The target was an NFACT RNA-binding domain-containing protein.

Target sequence: MNIEFSLTKSVDENAGVYYDKAKKNKKKLEGAHKALEESRAALAKLQKEEGKFWEKEEIKQAKRNRKKEWYEKFHWFFSSEGFLCIGGKDATSNEIVVKKHTEKEDLVFHTDMAGSPFFVIKKGQEAGETTINETAQAVGVYSKAWKLGHATADVFYVKPEQVTKEAQSGENLAKGSFMVYGKTLYVHPKLEYAIGLVEDRIIGGPESAVSKKTEKYIVVVPGRWKKSELAKKIKAKLQGGELDDIITFLPAGGGELVKKR

Starting nanobody, numbered sequentially along its chain: QVQLQESGGGLVQPGGSLRLSCAASGFTLGDYATSWVRQAPGEGREWVSSIREDLLIFYYADSVKGRFTIARDNVKNTLYLLMDSLKSDDTAVYYCARGGPNGLDSIDSWGQGTQVTVSS

In silico complex, binder last:
């Protein structure tokens, strides 16, 4: 009798969103049904958004009269050990990378800083320490740590089964939100990146990965030059490559060139 | 001065629920990753859960997966741990902490702790 009034009063007393879920019989059933419906809708929407994304990229590729690989629409590089590493550029592409391009043999990377990408090493559970460090470097470079001018970042990596979009309480997670379970492993990369020229093509990545592909490369660090101005300086030093391609690999925020041999 | 004050612990039967609160003062919770850590009698400290400052990533130890929910109220500057389906193994002193996830070494501030006892 008073138990039902006390449960109702407790729900009313607690303004916090999370404790409202203590009403197990009705709200759990309604939440589970709603979560299923929303998950189906979110998947359909993500598939549609991915299709629009690829259509736009196809038009750009045809204009350049050059065949591009599927991963070139993400942040990407091949590690020194030959592993493909890809990362999201925004909330939508982070979800695509994690949900559609992550397999059980991969490794998933992120930072505890807002606005950082998720990166995946394809078959990364077979990768060595060099690829892990290179991928952590890319995550840090494309994170808020670069904008803040930091020399390093705290980067974490986990197995794919430790990452999920499924909410525990039956509520949907916000777009770009994820749950991470279990232990995570740390890496503390230096925040440097390289832009290289291979024939007429621009590539980007950690210096150790880029230098295996070309001797024509420039290293960048956090600094004061705007992305567009930095790209012009890089193009001049490389004596080639498309400006838009250089901009694509540069981190958001200011940069500075580092002299190399 | 950074201060963290836990409350909401108590005695509960197995399968029961509790909500822990951690009032923060001297800093804004939204500027830091924050964590819950527990210490069972005679054991070392065990990381339980963390939340990233932007509320986009929620971290949980495997031992509490599906049973515990971390939350934050930025207006009240308060961190929560909603504990469901409690087990005797959950008996511990629970600490609120600034820092984490997945590493006690990254923690720079600790609360006093609140006792949770799960007993039939």
């Amino acid at each position: 009798m008073n138990i039902e009034f006390s449960l109702t009063k407790s729900v009313d007393e607690n303004a916090g969103v999370y404790y409202d879920k203590a009403k197990k019989n009705k709200k759990k059933l309604e939440g589970a049904h709603k979560a299923l419906e929303e998950s189906r809708a979110a998947l359909a929407k993500l598939q549609k958004e991915e299709g629009k994304f690829w259509e736009k990229e196809e038009i750009k590729q045809a204009k350049r009269n050059r065949k591009k690989e599927w991963y070139e629409k993400f942040h990407w590089f091949f590690s020194s050990e030959g592993f493909l590493c890809i990362g999201g550029k925004d909330a939508t592409s982070n979800e695509i990378v994690v949900k559609k391009h992550t397999e059980k043999e991969d490794l998933v990377f992120h930072t505890d800083m807002a606005g950082s990408p998720f990166f995946v090493i394809k078959k990364g559970q077979e990768a060595g320490e060099t690829t892990i460090n290179e991928t952590a470097q890319a995550v840090g470079v494309y994170s808020k740590a670069w904008k803040l001018g930091h020399a390093t970042a705290d980067v974490f990596y986990v197995k794919p089964e430790q990452v999920t979009k499924e909410a525990q309480s039956g509520e949907n997670l916000a777009k770009g939100s994820f749950m991470v379970y279990g232990k995570t492993l740390y890496v503390h990369p230096k925040l440097e990146y390289a832009i290289g020229l291979v024939e007429d093509r621009i590539i980007g990545g950690p210096e150790s990965a880029v230098s295996k592909k070309t001797e024509k490369y420039i290293v960048v660090v956090p600094g004061r030059w705007k992305k567009s101005e930095l790209a012009k300086k890089i193009k001049a030093k490389l004596q080639g490559g498309e400006l838009d391609d250089i901009i694509t690999f540069l981190p958001a925020g200011g940069g500075e060139l580092v002299k190399k041999r | 001065q950074v201060q963290l004050q836990e409350s909401g612990g108590g005695l509960v039967q197995p399968g029961g629920s509790l909500r822990l609160s951690c009032a923060a003062s001297g800093f804004t919770l939204g500027d830091y990753a924050t964590s819950w850590v527990r210490q069972a009698p005679g054991e070392g400290r065990e990381w339980v859960s963390s939340i990233r400052e932007d509320l986009l990533i929620f971290y949980y130890a495997d031992s509490v997966k599906g049973r515990f929910t971390i939350a934050r109220d930025n207006v009240k500057n308060t961190l929560y741990l909603l504990m469901d389906s409690l087990k005797s193994d959950d008996t511990a002193v629970y600490y609120c902490a600034r820092g984490g996830p997945n590493g006690l070494d990254s923690i720079d501030s600790w609360g006093q702790g609140t006792q949770v006892t799960v007993s039939s």

All structures and binding effects here were predicted by computation, and experiments might show otherwise.

The first mutant changed binder Tyr59 to Trp in CDR2. The tyrosine had hydrogen-bonded to target His110 and rested against it and Val180. With this substitution, the nanobody was predicted to bind more strongly. Trp59 gave up His110 but lay against target Phe156 and Val180, suggesting that a broad ring over this hydrophobic patch was worth more than the hydrogen bond. This mutant became the current lead.

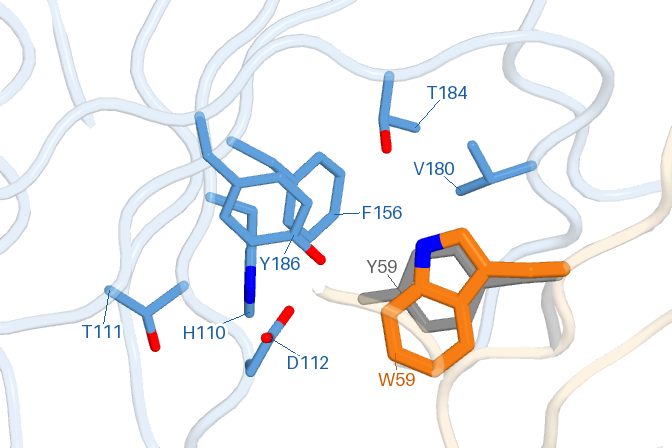
Tyr59 to Trp, with the old side chain gray, the new one orange, and target residues including His110, Phe156 and Val180 blue. Each close-up shows one of several predicted models, with close polar atoms joined by dashes; only those that persist from model to model count as bonds in the text.

The next mutant combined Arg52 to Ile and Trp59 to Val in CDR2 with Pro101 to Ile in CDR3. Arg52 had hydrogen-bonded to the target backbone at Thr111 and Met113, Trp59 had covered the hydrophobic patch, and the Pro101 backbone had bonded to target Tyr186. Taken together, the substitutions were expected to bind far less tightly than the current lead. No reliable complex could be modelled, so the loss could not be traced to any one of them.

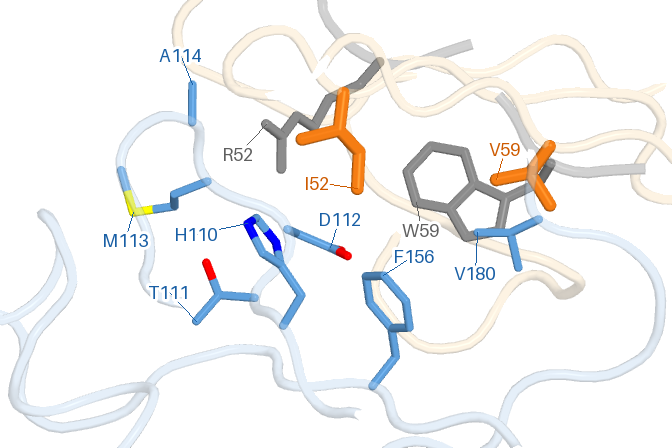
Arg52 to Ile and Trp59 to Val, with target Thr111, Met113, Phe156 and Val180.

Arg52 to Gln was paired with Pro101 to Val, again replacing the residues that held target loop 112–114 and Tyr186. Predicted binding was diminished. Gln52 kept only the bond to target Met113, while Val101 preserved the Tyr186 bond and touched Asp112. The shorter glutamine probably engaged the loop less fully, although neither substitution was tested alone.

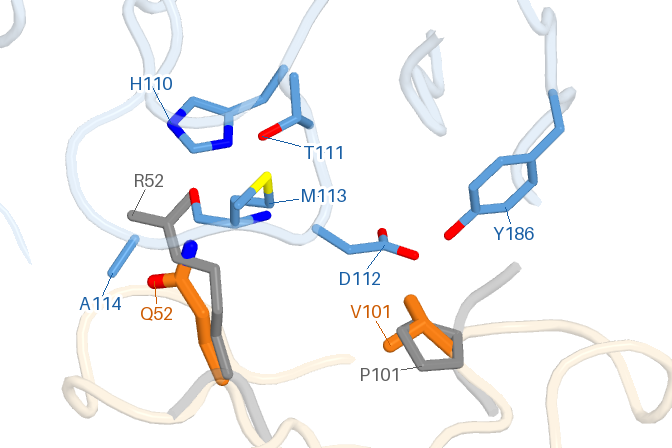
Arg52 to Gln and Pro101 to Val, with target Asp112, Met113 and Tyr186, the old binder overlaid on the new pose.

In CDR2, Glu53 to Phe came with Ile57 to Gln. Glu53 had only grazed target Asp112 and Ala114, whereas Ile57 had sat against His110 and Phe156. If so altered, the nanobody was predicted to bind far less strongly. Its placement became uncertain. A polar amide may have suited those target rings poorly, but the bulky phenylalanine could also have contributed.

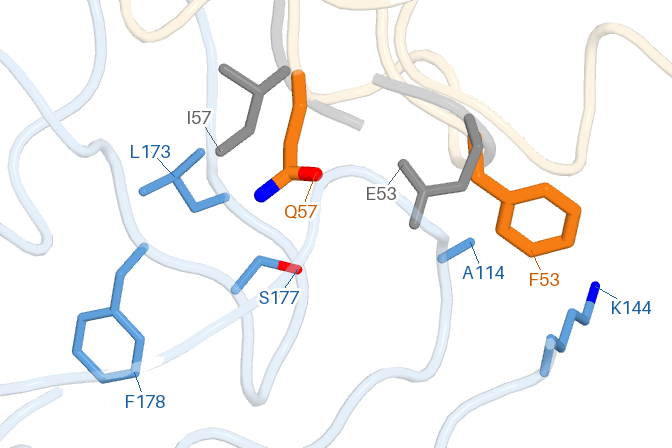
Glu53 to Phe and Ile57 to Gln, with target Ala114, Leu173 and Phe178, the old binder overlaid on the new pose.

Arg52 to Ser was combined with Asn102 to His in CDR3. The arginine had held the target loop, and the asparagine had leaned on target Tyr186. As modelled, this pair might well bind more tightly, and it became the current lead. Ser52 made no lasting contact and Pro101 lost its backbone bond, but His102 reached target Asp154 as well as Tyr186. The histidine ring may have outweighed those losses, though its effect was not isolated.

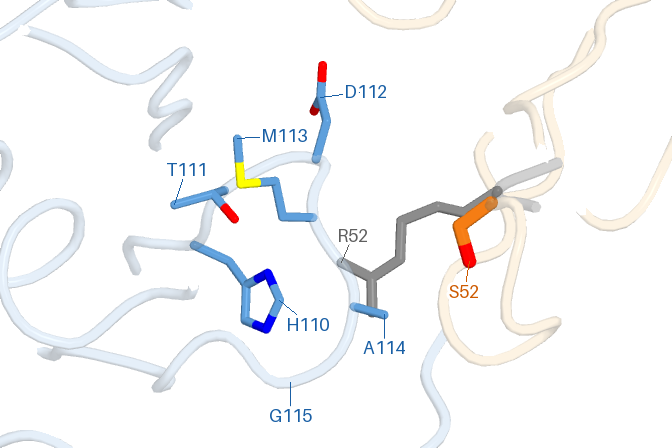
Arg52 to Ser, with target His110 through Gly115.

Three CDR2 substitutions followed: Asp54 to Glu, Leu56 to Glu and Phe58 to Trp. The old side chains had touched target Ala114, Ser177 and Met179, respectively, while the backbone at 56 and 58 paired with the target strand at Phe178 and Val180. Computed binding was greatly diminished. No dependable pose emerged, perhaps because added charge or bulk disturbed the strand pairing.

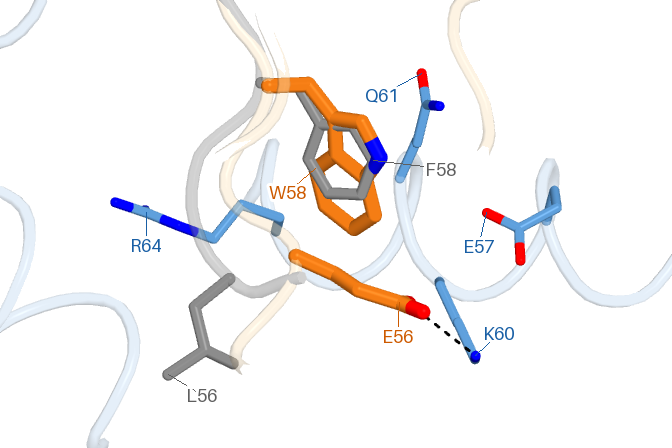
Leu56 to Glu and Phe58 to Trp, with target Glu57, Lys60, Gln61 and Arg64, the old binder overlaid on the new pose.

Another mutant carried Leu56 to Ser and Trp59 to Tyr. Leu56 had touched target Ser177, and Trp59 had covered Asp112, Phe156 and Val180. With these changes, the nanobody was expected to bind less strongly. Ser56 kept its backbone pairing but lost Ser177. Tyr59 retained all three partners and added a hydrogen bond to Asp112, and binder residues 54 and 55 also gained bonds. Extra hydrogen bonds apparently did not compensate for smaller side chains.

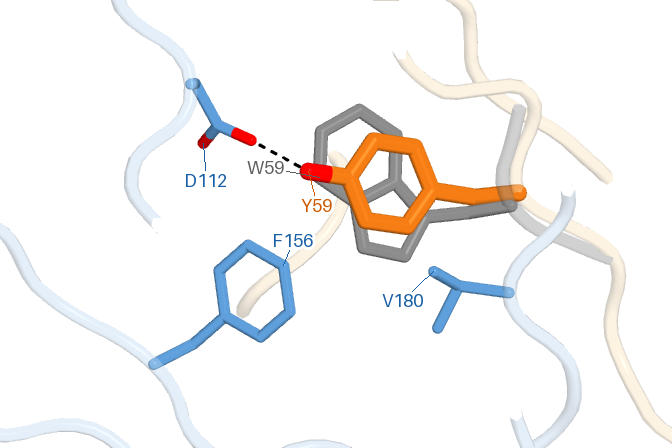
Trp59 to Tyr, with target Asp112, Phe156 and Val180, the old binder overlaid on the new pose.

Trp59 to Tyr was then made by itself, on the same patch. Taken alone, it was predicted to bind less tightly than the current lead. Tyr59 bonded to target Asp112 and touched Val180 and Thr184, but left Phe156. This agreed with the first mutant: the larger indole seemed more valuable here than a hydroxyl group.

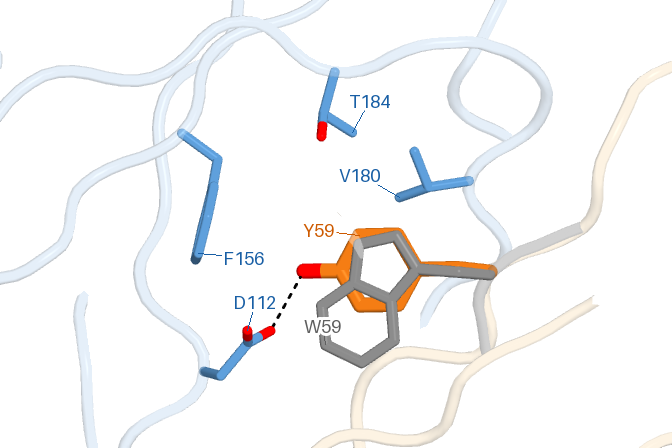
Trp59 to Tyr, with target Asp112, Phe156, Val180 and Thr184.

Asp54 to Met replaced a CDR2 residue that had rested on target Ala114. Modelled binding was reduced. The nanobody shifted, and Met54 merely brushed target Lys144. A short polar residue may have fitted this spot better than a long hydrophobic one.

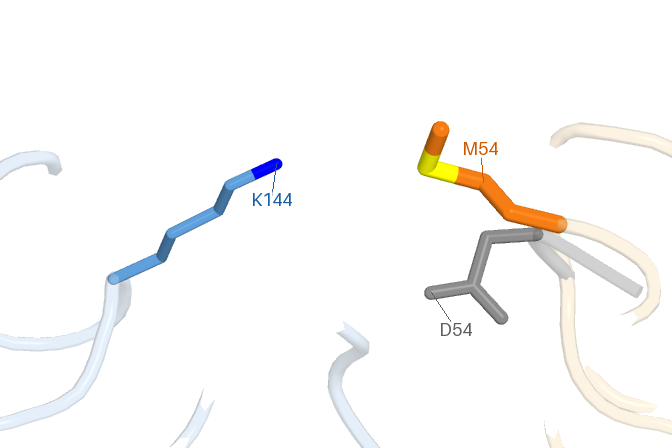
Asp54 to Met, with target Lys144, the old binder overlaid on the new pose.

Phe58 to Glu changed a residue whose ring had lain on target Met179 and whose backbone had bonded to Phe178 and Val180. Given this one substitution, the nanobody was predicted to bind far less strongly. No trustworthy arrangement was found. A carboxylate was probably costly to bury beside the hydrophobic target strand.

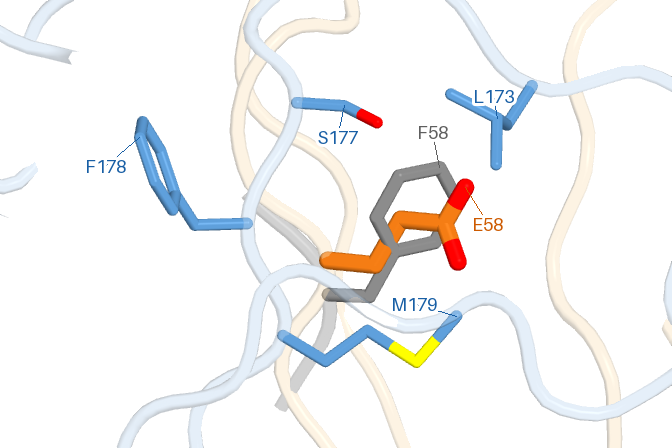
Phe58 to Glu, with target Leu173, Ser177, Phe178 and Met179.

Leu56 to Ile, Trp59 to Tyr and His102 to Thr came together. On the target, the leucine had touched Ser177, the tryptophan its usual patch, and the histidine Asp154 and Tyr186. This combination was expected to bind far less tightly than the current lead. Ile56 moved to target Gly176, Tyr59 bonded to Asp112, Thr102 kept only Tyr186, and two framework contacts with Gln168 disappeared. The tyrosine likely explained part of the loss, but the rest could not be apportioned.

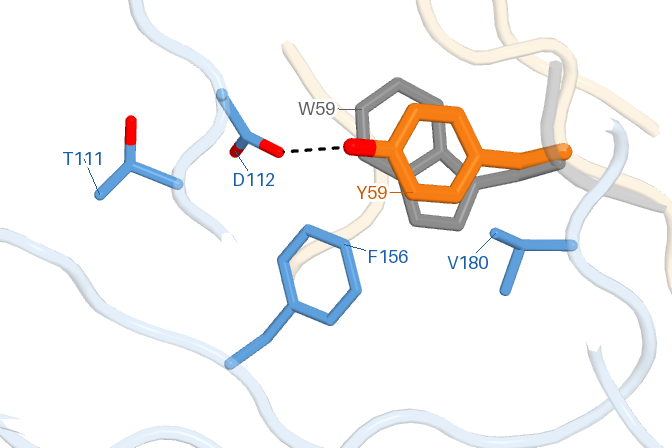
Trp59 to Tyr, with target Thr111, Asp112, Phe156 and Val180, the old binder overlaid on the new pose.

Leu29 to Phe in CDR1, Ser52 to Arg in CDR2 and Gly100 to Arg in CDR3 replaced three residues with no persistent target contact. Predicted binding was enhanced, and this mutant became the current lead. Arg52 regained its bonds to the target backbone at Thr111 and Met113 and added one to His110. Arg100 formed a salt bridge with target Asp112 and a hydrogen bond to Tyr186, while Phe29 stayed out of steady contact. The arginines were the likelier contributors, since long, positive hydrogen-bond donors suit an acidic loop with accessible carbonyls, but no substitution was isolated.

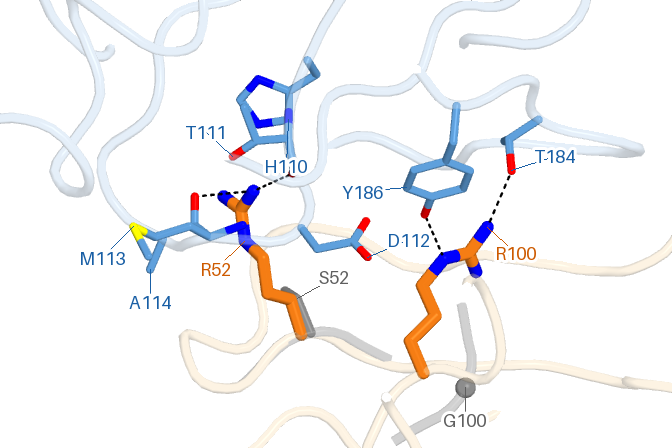
Ser52 to Arg and Gly100 to Arg, with target His110, Thr111, Asp112, Met113 and Tyr186.

Arg52 to Trp was joined by Ile57 to Met and Phe58 to Met. Arg52 had held the loop, Ile57 had nestled among target His110, Phe118 and Phe178, and Phe58 had paired with the strand. So changed, the nanobody was computed to bind far less strongly. Trp52 only touched target Asp112, Met57 traded Phe118 and Phe178 for Phe156 and Val180, and Met58 lost the backbone bond to Phe178. The grip on both loop and strand appeared to loosen.

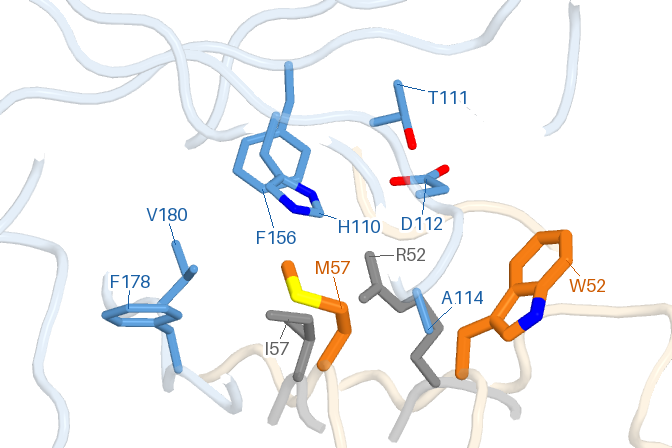
Arg52 to Trp and Ile57 to Met, with target His110, Asp112, Phe156, Phe178 and Val180.

Phe58 to His and Trp59 to Leu altered the neighbors that had paired with the target strand and covered Asp112, Phe156 and Val180. Together they were predicted to give much looser binding than the current lead. His58 kept both backbone bonds and touched target Met179, but Leu59 reached only Val180. Lost coverage at 59 was a plausible cause, though the more polar histidine may have shared in it.

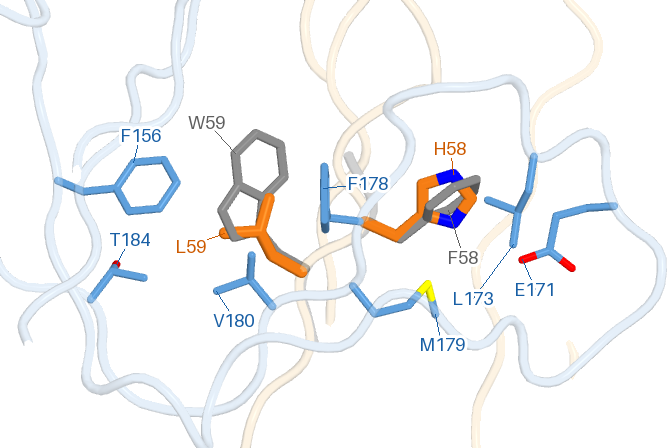
Phe58 to His and Trp59 to Leu, with target Phe156, Phe178, Met179 and Val180.

Ile57 to Val was paired with Arg100 to Glu. Ile57 had contacted three target rings, and Arg100 had engaged target Asp112 and Tyr186. Predicted binding fell sharply. Val57 only skimmed target His110, Phe178 and Val180, and Glu100 put a negative charge beside Asp112. Poorer packing and repulsion probably both mattered, despite a new hydrogen bond from binder His102 to that aspartate.

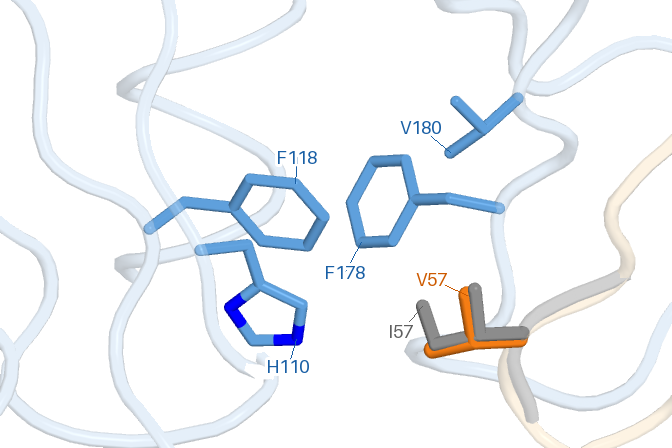
Ile57 to Val, with target His110, Phe118, Phe178 and Val180.

The best design overall carried Leu29 to Phe, Tyr59 to Trp, Gly100 to Arg and Asn102 to His, with Arg52 restored. It was predicted to bind far more strongly than the starting nanobody, through a confidently modelled interface.

Its sequence: QVQLQESGGGLVQPGGSLRLSCAASGFTFGDYATSWVRQAPGEGREWVSSIREDLLIFWYADSVKGRFTIARDNVKNTLYLLMDSLKSDDTAVYYCARGRPHGLDSIDSWGQGTQVTVSS

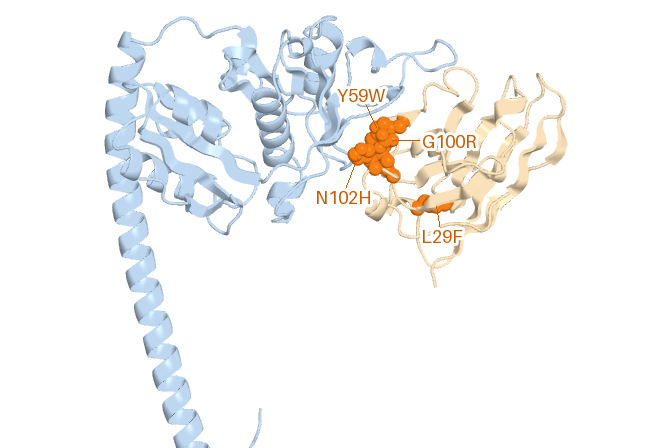
The whole final complex, with the target pale blue, the binder pale orange, and side chains differing from the start as orange spheres.

The predictions favored a binder whose backbone at 56, 58 and 60 paired with target Phe178, Val180 and Gly182. Along that stretch they preferred hydrophobic or aromatic side chains, most clearly Trp59 over target Phe156 and Val180, and Phe rather than Glu at 58. Leu56 and Ile57 were supported only by combined substitutions, as were Arg52 and Arg100 around target Asp112 and His102 against target Tyr186. The changes to avoid were a smaller residue at 59, even one offering a hydrogen bond, methionine in place of Asp54, and negative charge at 58 or, probably, at 100 beside the target's aspartate.